Target, the bacterial small ribosomal subunit protein uS17: MERVVNKQIRQGVVISAKMNKTRVVVGQMVTHHRLYGKTIRRHKKYYVHDEKNISQVGDYVEIVSSRPLSRLKRWQLRKVIKKGNI

Starting binder, a nanobody (VHH), numbered sequentially along its chain: QVQLVESGGGLVQTGGSLRLSCAASGRTSILYIVGWFRQAPGKEREFVSSIRLRSGSTFYANSVKGRFTISRDNAKNTVYLQMNSLKAEDTAVYYCAAAVIYLSDPSEQELYAYWGQGTQVTVSS

A model of the two together, with the target as the first chain:
């Protein structure tokens, strides 16, 4: 009997590429506010491993959850969906 | 990439005026918001004002409302901060910053991807 590994997938925009093989990606989190039934949009930061340095600030990317690669890096770059400046 | 260059800082007397400029170059089409932040000696950097580049919507910190006006010239990729009725408390290094995502709260400085090197504003009596 084999265990199924659940992977979480997120999408967001690269806002920092200052460190080698590390990116900061921001995704939008949607939350319903119970008091008035309003939709609230929040930003969440992800620290993302980009082994080949293929993503740049402004790129829209897909990231996948992984084992911790460092204290903050728990995500890996899966692909660049859309390059910035299109 | 994007470069931001501030200019227009200087020494001015209390009650005087200055106009800061932030010129953006490079891949400027990815920018959504340009904002101004400032940092006085020994203090944390704080939000001053911002403008959404497409809509022209403006935001101001309470401490500068009515005295500062932010504006943009999209053809020149330049944002301006007109600072009037300057006070000693306005003395700081002023930084231009730009975000590559839409910000519902433009004061969240950690979400700005690009920063200029800063321009000094000194208000003396």
């Amino acid at each position: 009997m084999e265990r199924v590994v659940n992977k979480q997938i997120r999408q967001g925009v690269v806002i920092s590429a200052k460190m080698n093989k590390t990116r900061v990606v921001v995704g939008q989190m949607v939350t319903h506010h119970r008091l008035y039934g309003k939709t609230i949009r929040r930003h969440k930061k992800y620290y993302v491993h980009d082994e080949k340095n293929i993503s740049q600030v402004g790129d829209y990317v897909e990231i996948v959850s992984s084992r911790p690669l460092s204290r903050l890096k728990r995500w890996q770059l899966r692909k660049v969906i859309k390059k910035g400046n299109i | 990439q994007v470069q931001l260059v501030e200019s227009g800082g200087g020494l001015v007397q209390t009650g005087g005026s200055l106009r800061l400029s932030c010129a953006a170059s490079g891949r400027t089409s990815i920018l959504y918001i340009v904002g101004w932040f400032r940092q006085a000696p020994g203090k944390e950097r704080e939000f001053v004002s911002s403008i959404r580049l497409r809509s022209g919507s403006t935001f101001y910190a309470n401490s500068v409302k009515g005295r500062f006006t932010i504006s943009r010239d999209n053809a020149k990729n330049t944002v301006y901060l007109q600072m009037n009725s300057l006070k000693a408390e306005d003395t700081a290094v002023y930084y231009c910053a730009a975000a590559v995502i839409y910000l519902s709260d433009p004061s969240e400085q950690e979400l700005y991807a690009y920063w200029g090197q800063g321009t000094q504003v000194t208000v003396s009596s």

The site comprised the target's strand residues Val13, Val14, Ile15, Val26, Gln28, Arg41, Arg42, His43, Lys45 and Gly58, and its loop residues Gln56, Val57, Gly84 and Asn85. The nanobody reached it with CDR1 and CDR3. All structures and binding effects here were computed, not measured. Each candidate was built on the parent, the best design up to that point, and compared with it.

The first candidate carried S104L in CDR3, where serine only grazed the target's His43. Introduced into the starting binder, it was a predicted setback for binding. No reliable pose emerged, and the loss of so faint a contact did not explain why.

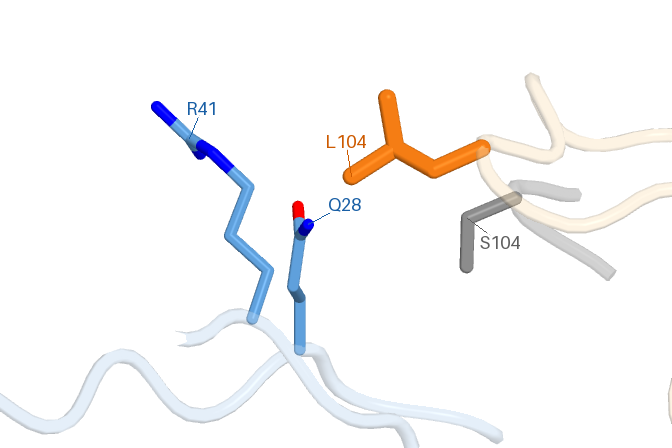
S104L near target Gln28 and Arg41, with the old side chain gray, the new one orange and target residues blue. Each close-up shows one of several predicted models, with close polar atoms joined by dashes; a bond that most other predictions lack is treated as absent in the text.

The next candidate combined V100G and S104D. In CDR3, Val100 lay against target Ile15, Val57 and Gly58, while Ser104 brushed target His43. The verdict was greatly reduced predicted binding, with no dependable pose. Glycine may have emptied a hydrophobic contact and loosened the loop, but the aspartate could also have contributed.

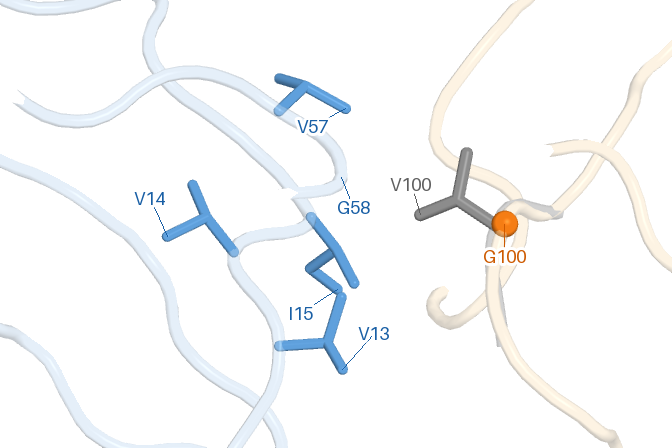
V100G overlaid on the parent's pose, near target Ile15, Val57 and Gly58.

V100W changed only the valine resting on target Ile15, Val57 and Gly58. Against the parent, it lost heavily on predicted binding, and the complex could not be modelled with confidence. Tryptophan is hydrophobic too, so the likely problem was fit: its broad ring system needs far more room than valine.

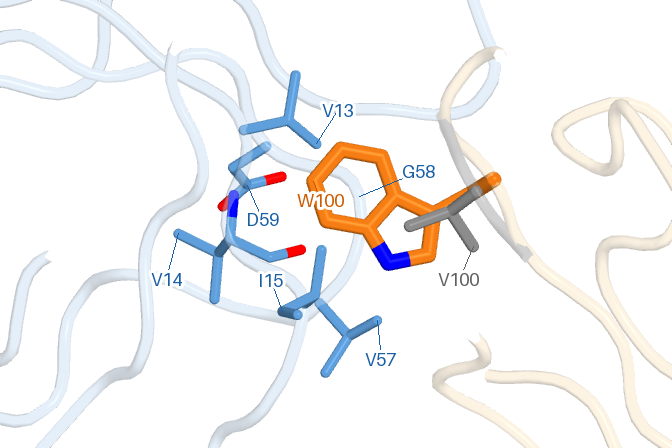
V100W overlaid on the parent's pose, near target Ile15, Val57 and Gly58.

E110D and L111Y altered neighbors in CDR3. Glu110 skimmed target Ile15 and Lys45, and Leu111 leaned on target His43. The pair left predicted affinity about as it was, and the parent stayed. Aspartate made the same faint contacts, while tyrosine spread across target Val26, His43 and Lys45. Elsewhere, binder Arg27 lost its hydrogen bond to the backbone of target Gly84, which may have offset the wider packing.

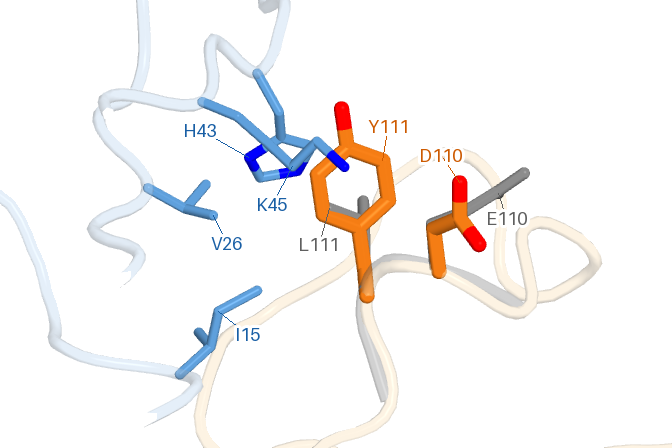
L111Y and E110D near target Ile15, Val26, His43 and Lys45.

I33Q replaced a CDR1 isoleucine that had no steady contact with the target. In this binder, it was a predicted improvement for binding, and the candidate became the parent. Glutamine made no lasting contact either, but other residues shifted. Binder Ile30 gained packing on target Val57, binder Leu111 reached target Lys45, and Ser104 took over from Tyr102 in hydrogen bonding through its backbone to target His43. The effect was presumably indirect, perhaps a change in how the loops sat.

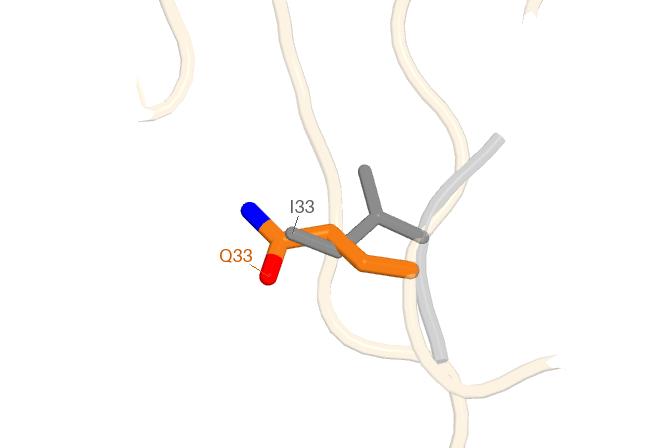
I33Q, with no target residue close enough to be drawn.

R27S and A113M came together. Arg27 in CDR1 hydrogen bonded to the backbone of target Val57 and Gly84, and Ala113 in CDR3 lightly touched target Ile15 and Val57. The computed verdict was sharply reduced binding, without a trustworthy pose. Serine probably lacked arginine's reach, and methionine may have crowded the target, but the two effects could not be separated.

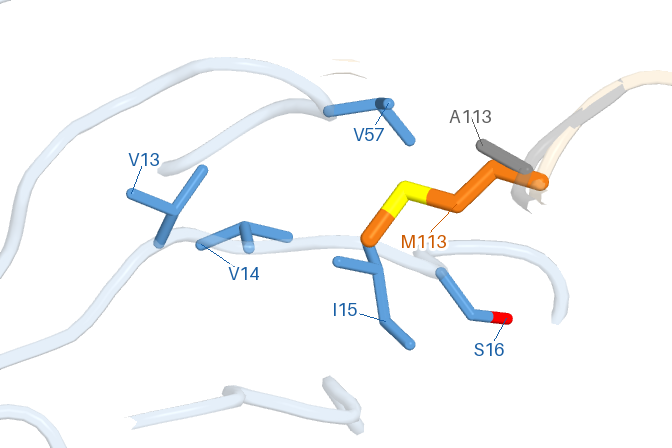
A113M overlaid on the parent's pose, near target Ile15, Ser16 and Val57.

S104L was then tried in the Gln33 background. Here Ser104 hydrogen bonded to the backbone of target Arg41 and, through its own backbone, to target His43. Against this parent, the candidate likely tied on predicted binding, and it was not kept. Leucine retained the backbone bond to His43 and packed along target Arg41, Arg42 and His43, apparently trading a polar contact for nonpolar ones of similar worth. The same mutation had hurt the starting binder, so its effect depended on the surrounding sequence.

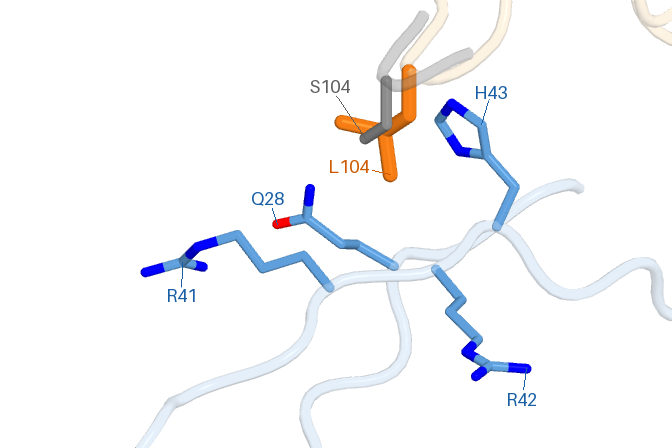
S104L near target Gln28, Arg41, Arg42 and His43.

Another candidate paired S29F with L111F. Ser29 in CDR1 touched and hydrogen bonded to target Asn85, while Leu111 covered target Val26, His43 and Lys45. These mutations weakened predicted affinity. Phe29 lay on target Gly84 and Asn85 without the hydrogen bond, Phe111 kept leucine's partners, and binder Tyr102 regained its backbone bond to target His43. Either ring might have fitted awkwardly, but the contacts did not settle the cause.

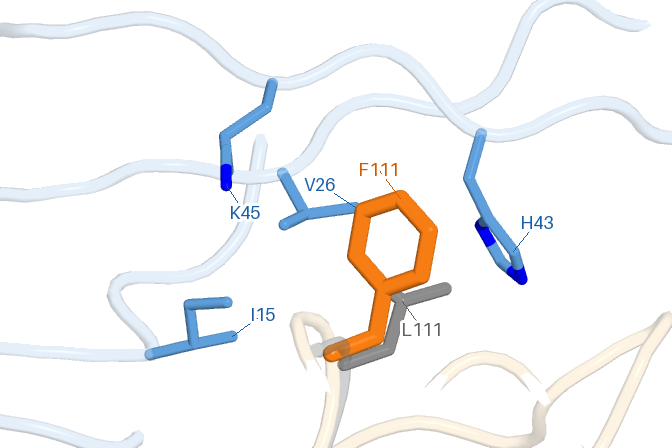
L111F near target Ile15, Val26, His43 and Lys45.

S29H and V100T changed the serine bonded to target Asn85 and the valine seated on target Ile15, Val57 and Gly58. Together they were a major setback for predicted binding, and no convincing pose was found. Threonine has nearly valine's shape but replaces a methyl with a hydroxyl, which is costly to bury against hydrocarbon. That was a plausible cause, although the histidine could have shared the responsibility.

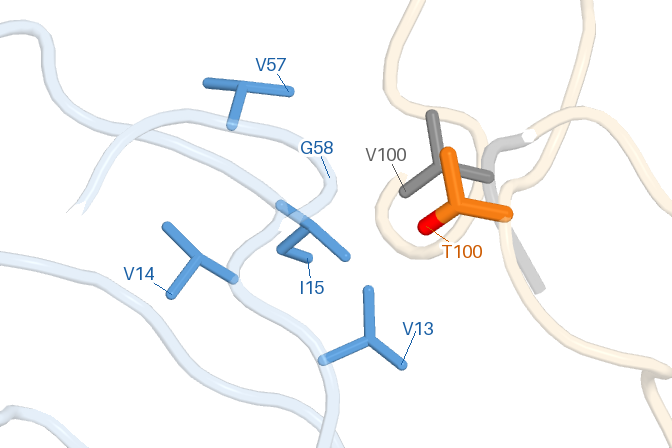
V100T near target Val13, Val14, Ile15, Val57 and Gly58.

I30E replaced the CDR1 isoleucine that rested on target Val57, Gly84 and Asn85. The verdict on it was much poorer predicted binding, with the pose left uncertain. A carboxylate there would probably have shed water without finding a positive partner, while giving up isoleucine's nonpolar packing.

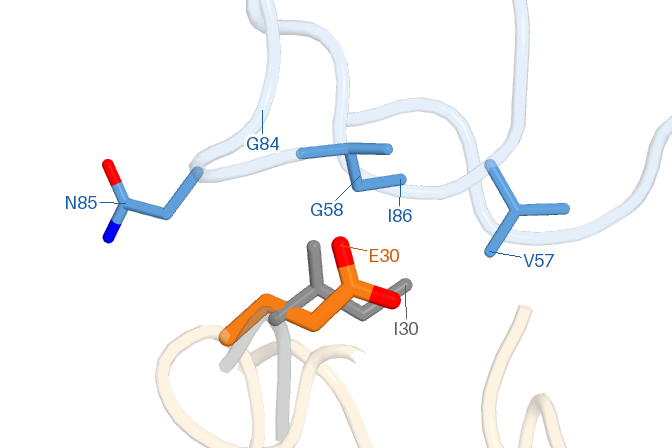
I30E near target Val57, Gly58, Gly84, Asn85 and Ile86.

S104K was combined with Y114R. Ser104 made its hydrogen bonds with target Arg41 and His43, and Tyr114 in CDR3 lay on target Val57. Compared with the parent, this candidate fell far behind in predicted binding. Lys104 packed on Arg41 but made neither hydrogen bond, and Arg114 had no steady target contact. Added positive charge may have been unwelcome on this basic target, and losing the tyrosine ring may also have mattered.

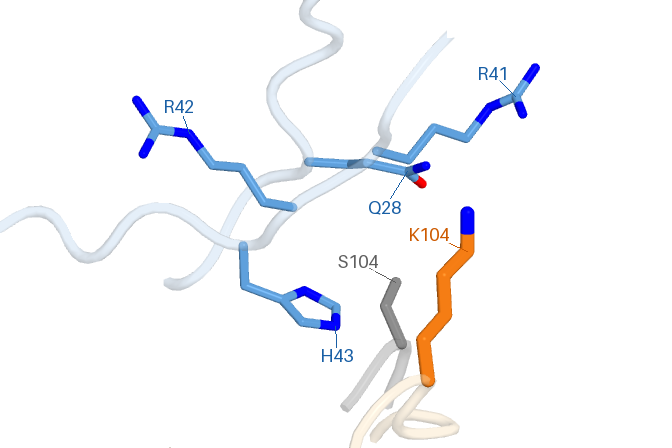
S104K near target Gln28, Arg41, Arg42 and His43.

The following candidate joined S104L to A113S. Ser104 was still bonded to target Arg41 and His43, and Ala113 just reached target Ile15 and Val57. The combination improved predicted affinity and became the parent. Leu104 again packed along target Arg41, Arg42 and His43 and kept its backbone bond, while Ser113 formed a hydrogen bond to the backbone of target Ile15. Binder Leu111 lost touch with target Val26. Since S104L alone had tied on the same parent, the gain probably came from Ser113, by itself or in concert with the leucine.

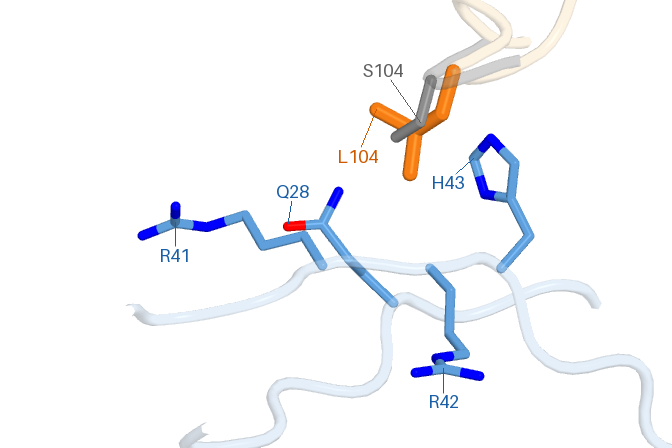
S104L, from the candidate also carrying A113S, near target Gln28, Arg41, Arg42 and His43.

S29A and Y32K both lay in CDR1. Ser29 now only packed against target Asn85, and Tyr32 had no persistent target contact. Introduced together, they were an improvement for predicted binding, and both were carried forward. Ala29 stayed on Asn85, which Lys32 touched faintly. Binder Arg27 gained packing on target Gln56 and binder Leu104 on target Gln28, while binder Ile30 left Asn85. A small resettling of the interface may have helped, but neither mutation could be credited alone.

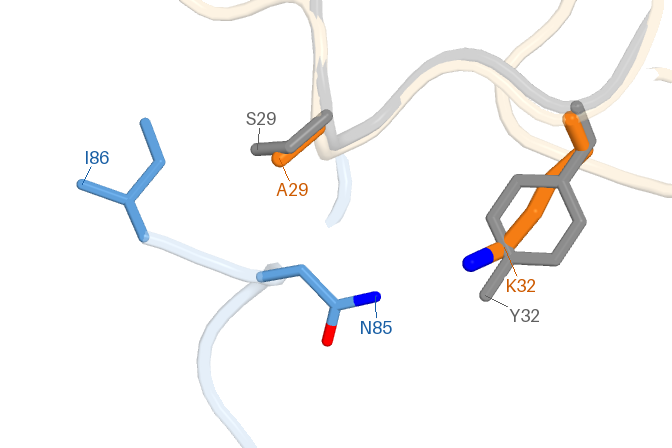
S29A and Y32K near target Asn85 and Ile86.

I101F enlarged the CDR3 residue lying across target Val13, Ile15 and Val26. The verdict was essentially unchanged predicted binding, so isoleucine was retained. Phenylalanine kept those partners and added target His43, and binder Ile30 returned to target Asn85. This patch seemed to have room for a ring, though the extra contact brought no clear benefit.

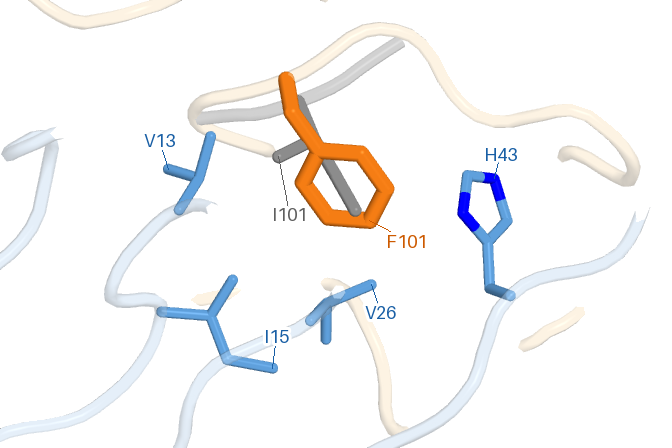
I101F near target Val13, Ile15, Val26 and His43.

S113G removed the side chain that hydrogen bonded to the backbone of target Ile15. Against the parent, it lost on predicted binding and was dropped. Glycine made no steady target contact. This supported the inference that the serine hydroxyl was useful, although glycine's added flexibility might also have carried a cost.

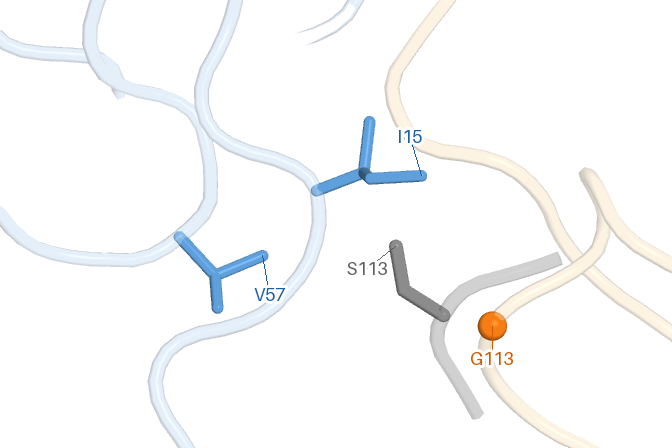
S113G near target Ile15 and Val57.

V100M and Y102L were made together in CDR3. Val100 sat on target Ile15, Val57 and Gly58, and Tyr102 had only glancing contact with target His43. The pair greatly weakened predicted affinity and gave no reliable pose. Methionine is nonpolar but longer than valine, so it may have fitted poorly. Tyr102 might also have supported the loop in ways its target contacts did not reveal.

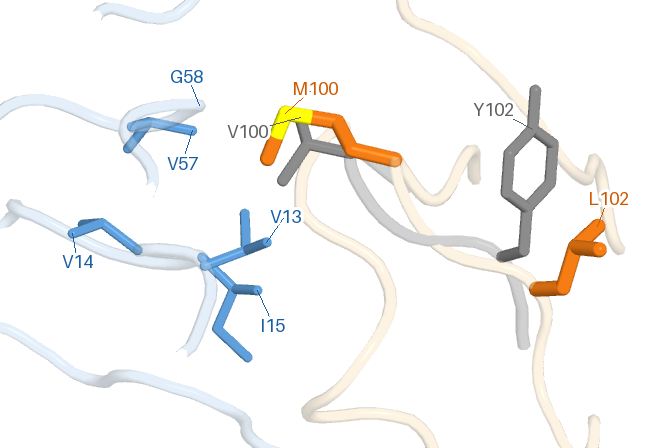
V100M and Y102L overlaid on the parent's pose, near target Ile15, Val57 and Gly58.

L111D put an acid in place of the leucine resting on target His43. In this binder, it was a large predicted setback for binding. Aspartate formed a salt bridge with target Lys45, but the packing on His43 vanished. Binder Leu104 lost its backbone bond to His43 and its contact with target Gln28, and binder Ile30 shifted from target Val57 to Asn85. The new charge pair apparently could not repay this wider disruption.

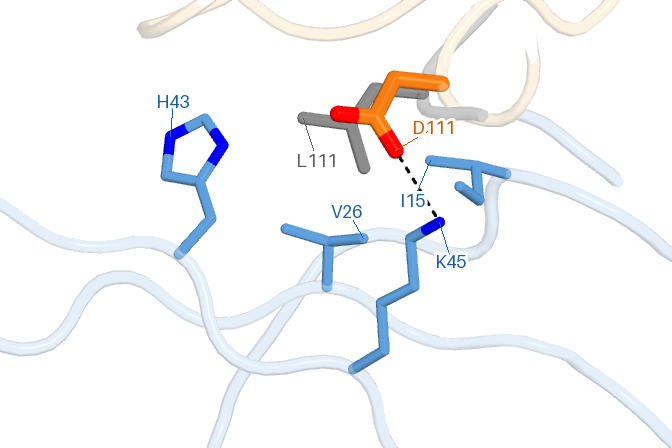
L111D near target Ile15, Val26, His43 and Lys45.

The best design overall carried S29A, Y32K, I33Q, S104L and A113S. It was predicted to bind far better than the starting nanobody, with a confidently modelled interface.

Final binder: QVQLVESGGGLVQTGGSLRLSCAASGRTAILKQVGWFRQAPGKEREFVSSIRLRSGSTFYANSVKGRFTISRDNAKNTVYLQMNSLKAEDTAVYYCAAAVIYLLDPSEQELYSYWGQGTQVTVSS

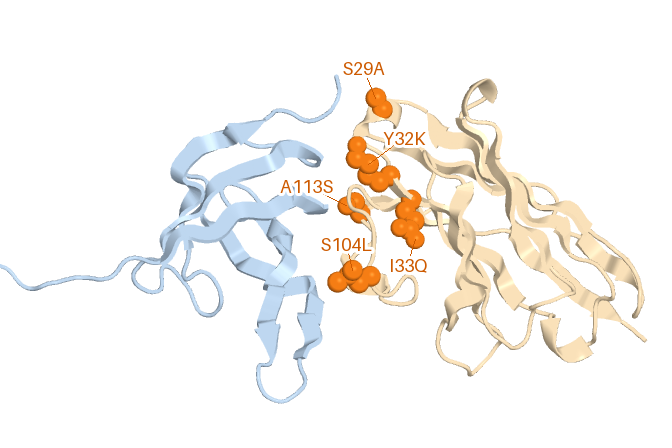
The final complex, with the target pale blue, the binder pale orange and side chains differing from the start as orange spheres.

The predictions favored a hydrophobic center on the binder: compact Val100 against target Ile15, Val57 and Gly58, Ile30 against target Val57 and Gly84, and isoleucine or phenylalanine at 101 over target Val13, Ile15 and Val26. Every candidate that replaced Val100 fared far worse, though only tryptophan was tested alone. Around this center, the favored design placed Leu104 along target Gln28 and Arg41 to His43, Leu111 on target His43, Tyr114 on target Val57 and a small Ala29 beside target Asn85.

Its polar contacts ran from binder Arg27 to the backbone of target Val57, from the Ser113 hydroxyl to the backbone of target Ile15, from the Leu104 backbone to target His43, and from binder Glu110 to target Lys45 as a salt bridge. Glutamine was favored at binder position 33 despite making no steady contact. The predictions argued against bulk at 100, acids at 30 or 111, glycine at 113 and the pairing of positive charges at 104 and 114. Even on this basic target, they favored keeping nonpolar packing over exchanging it for negative charge.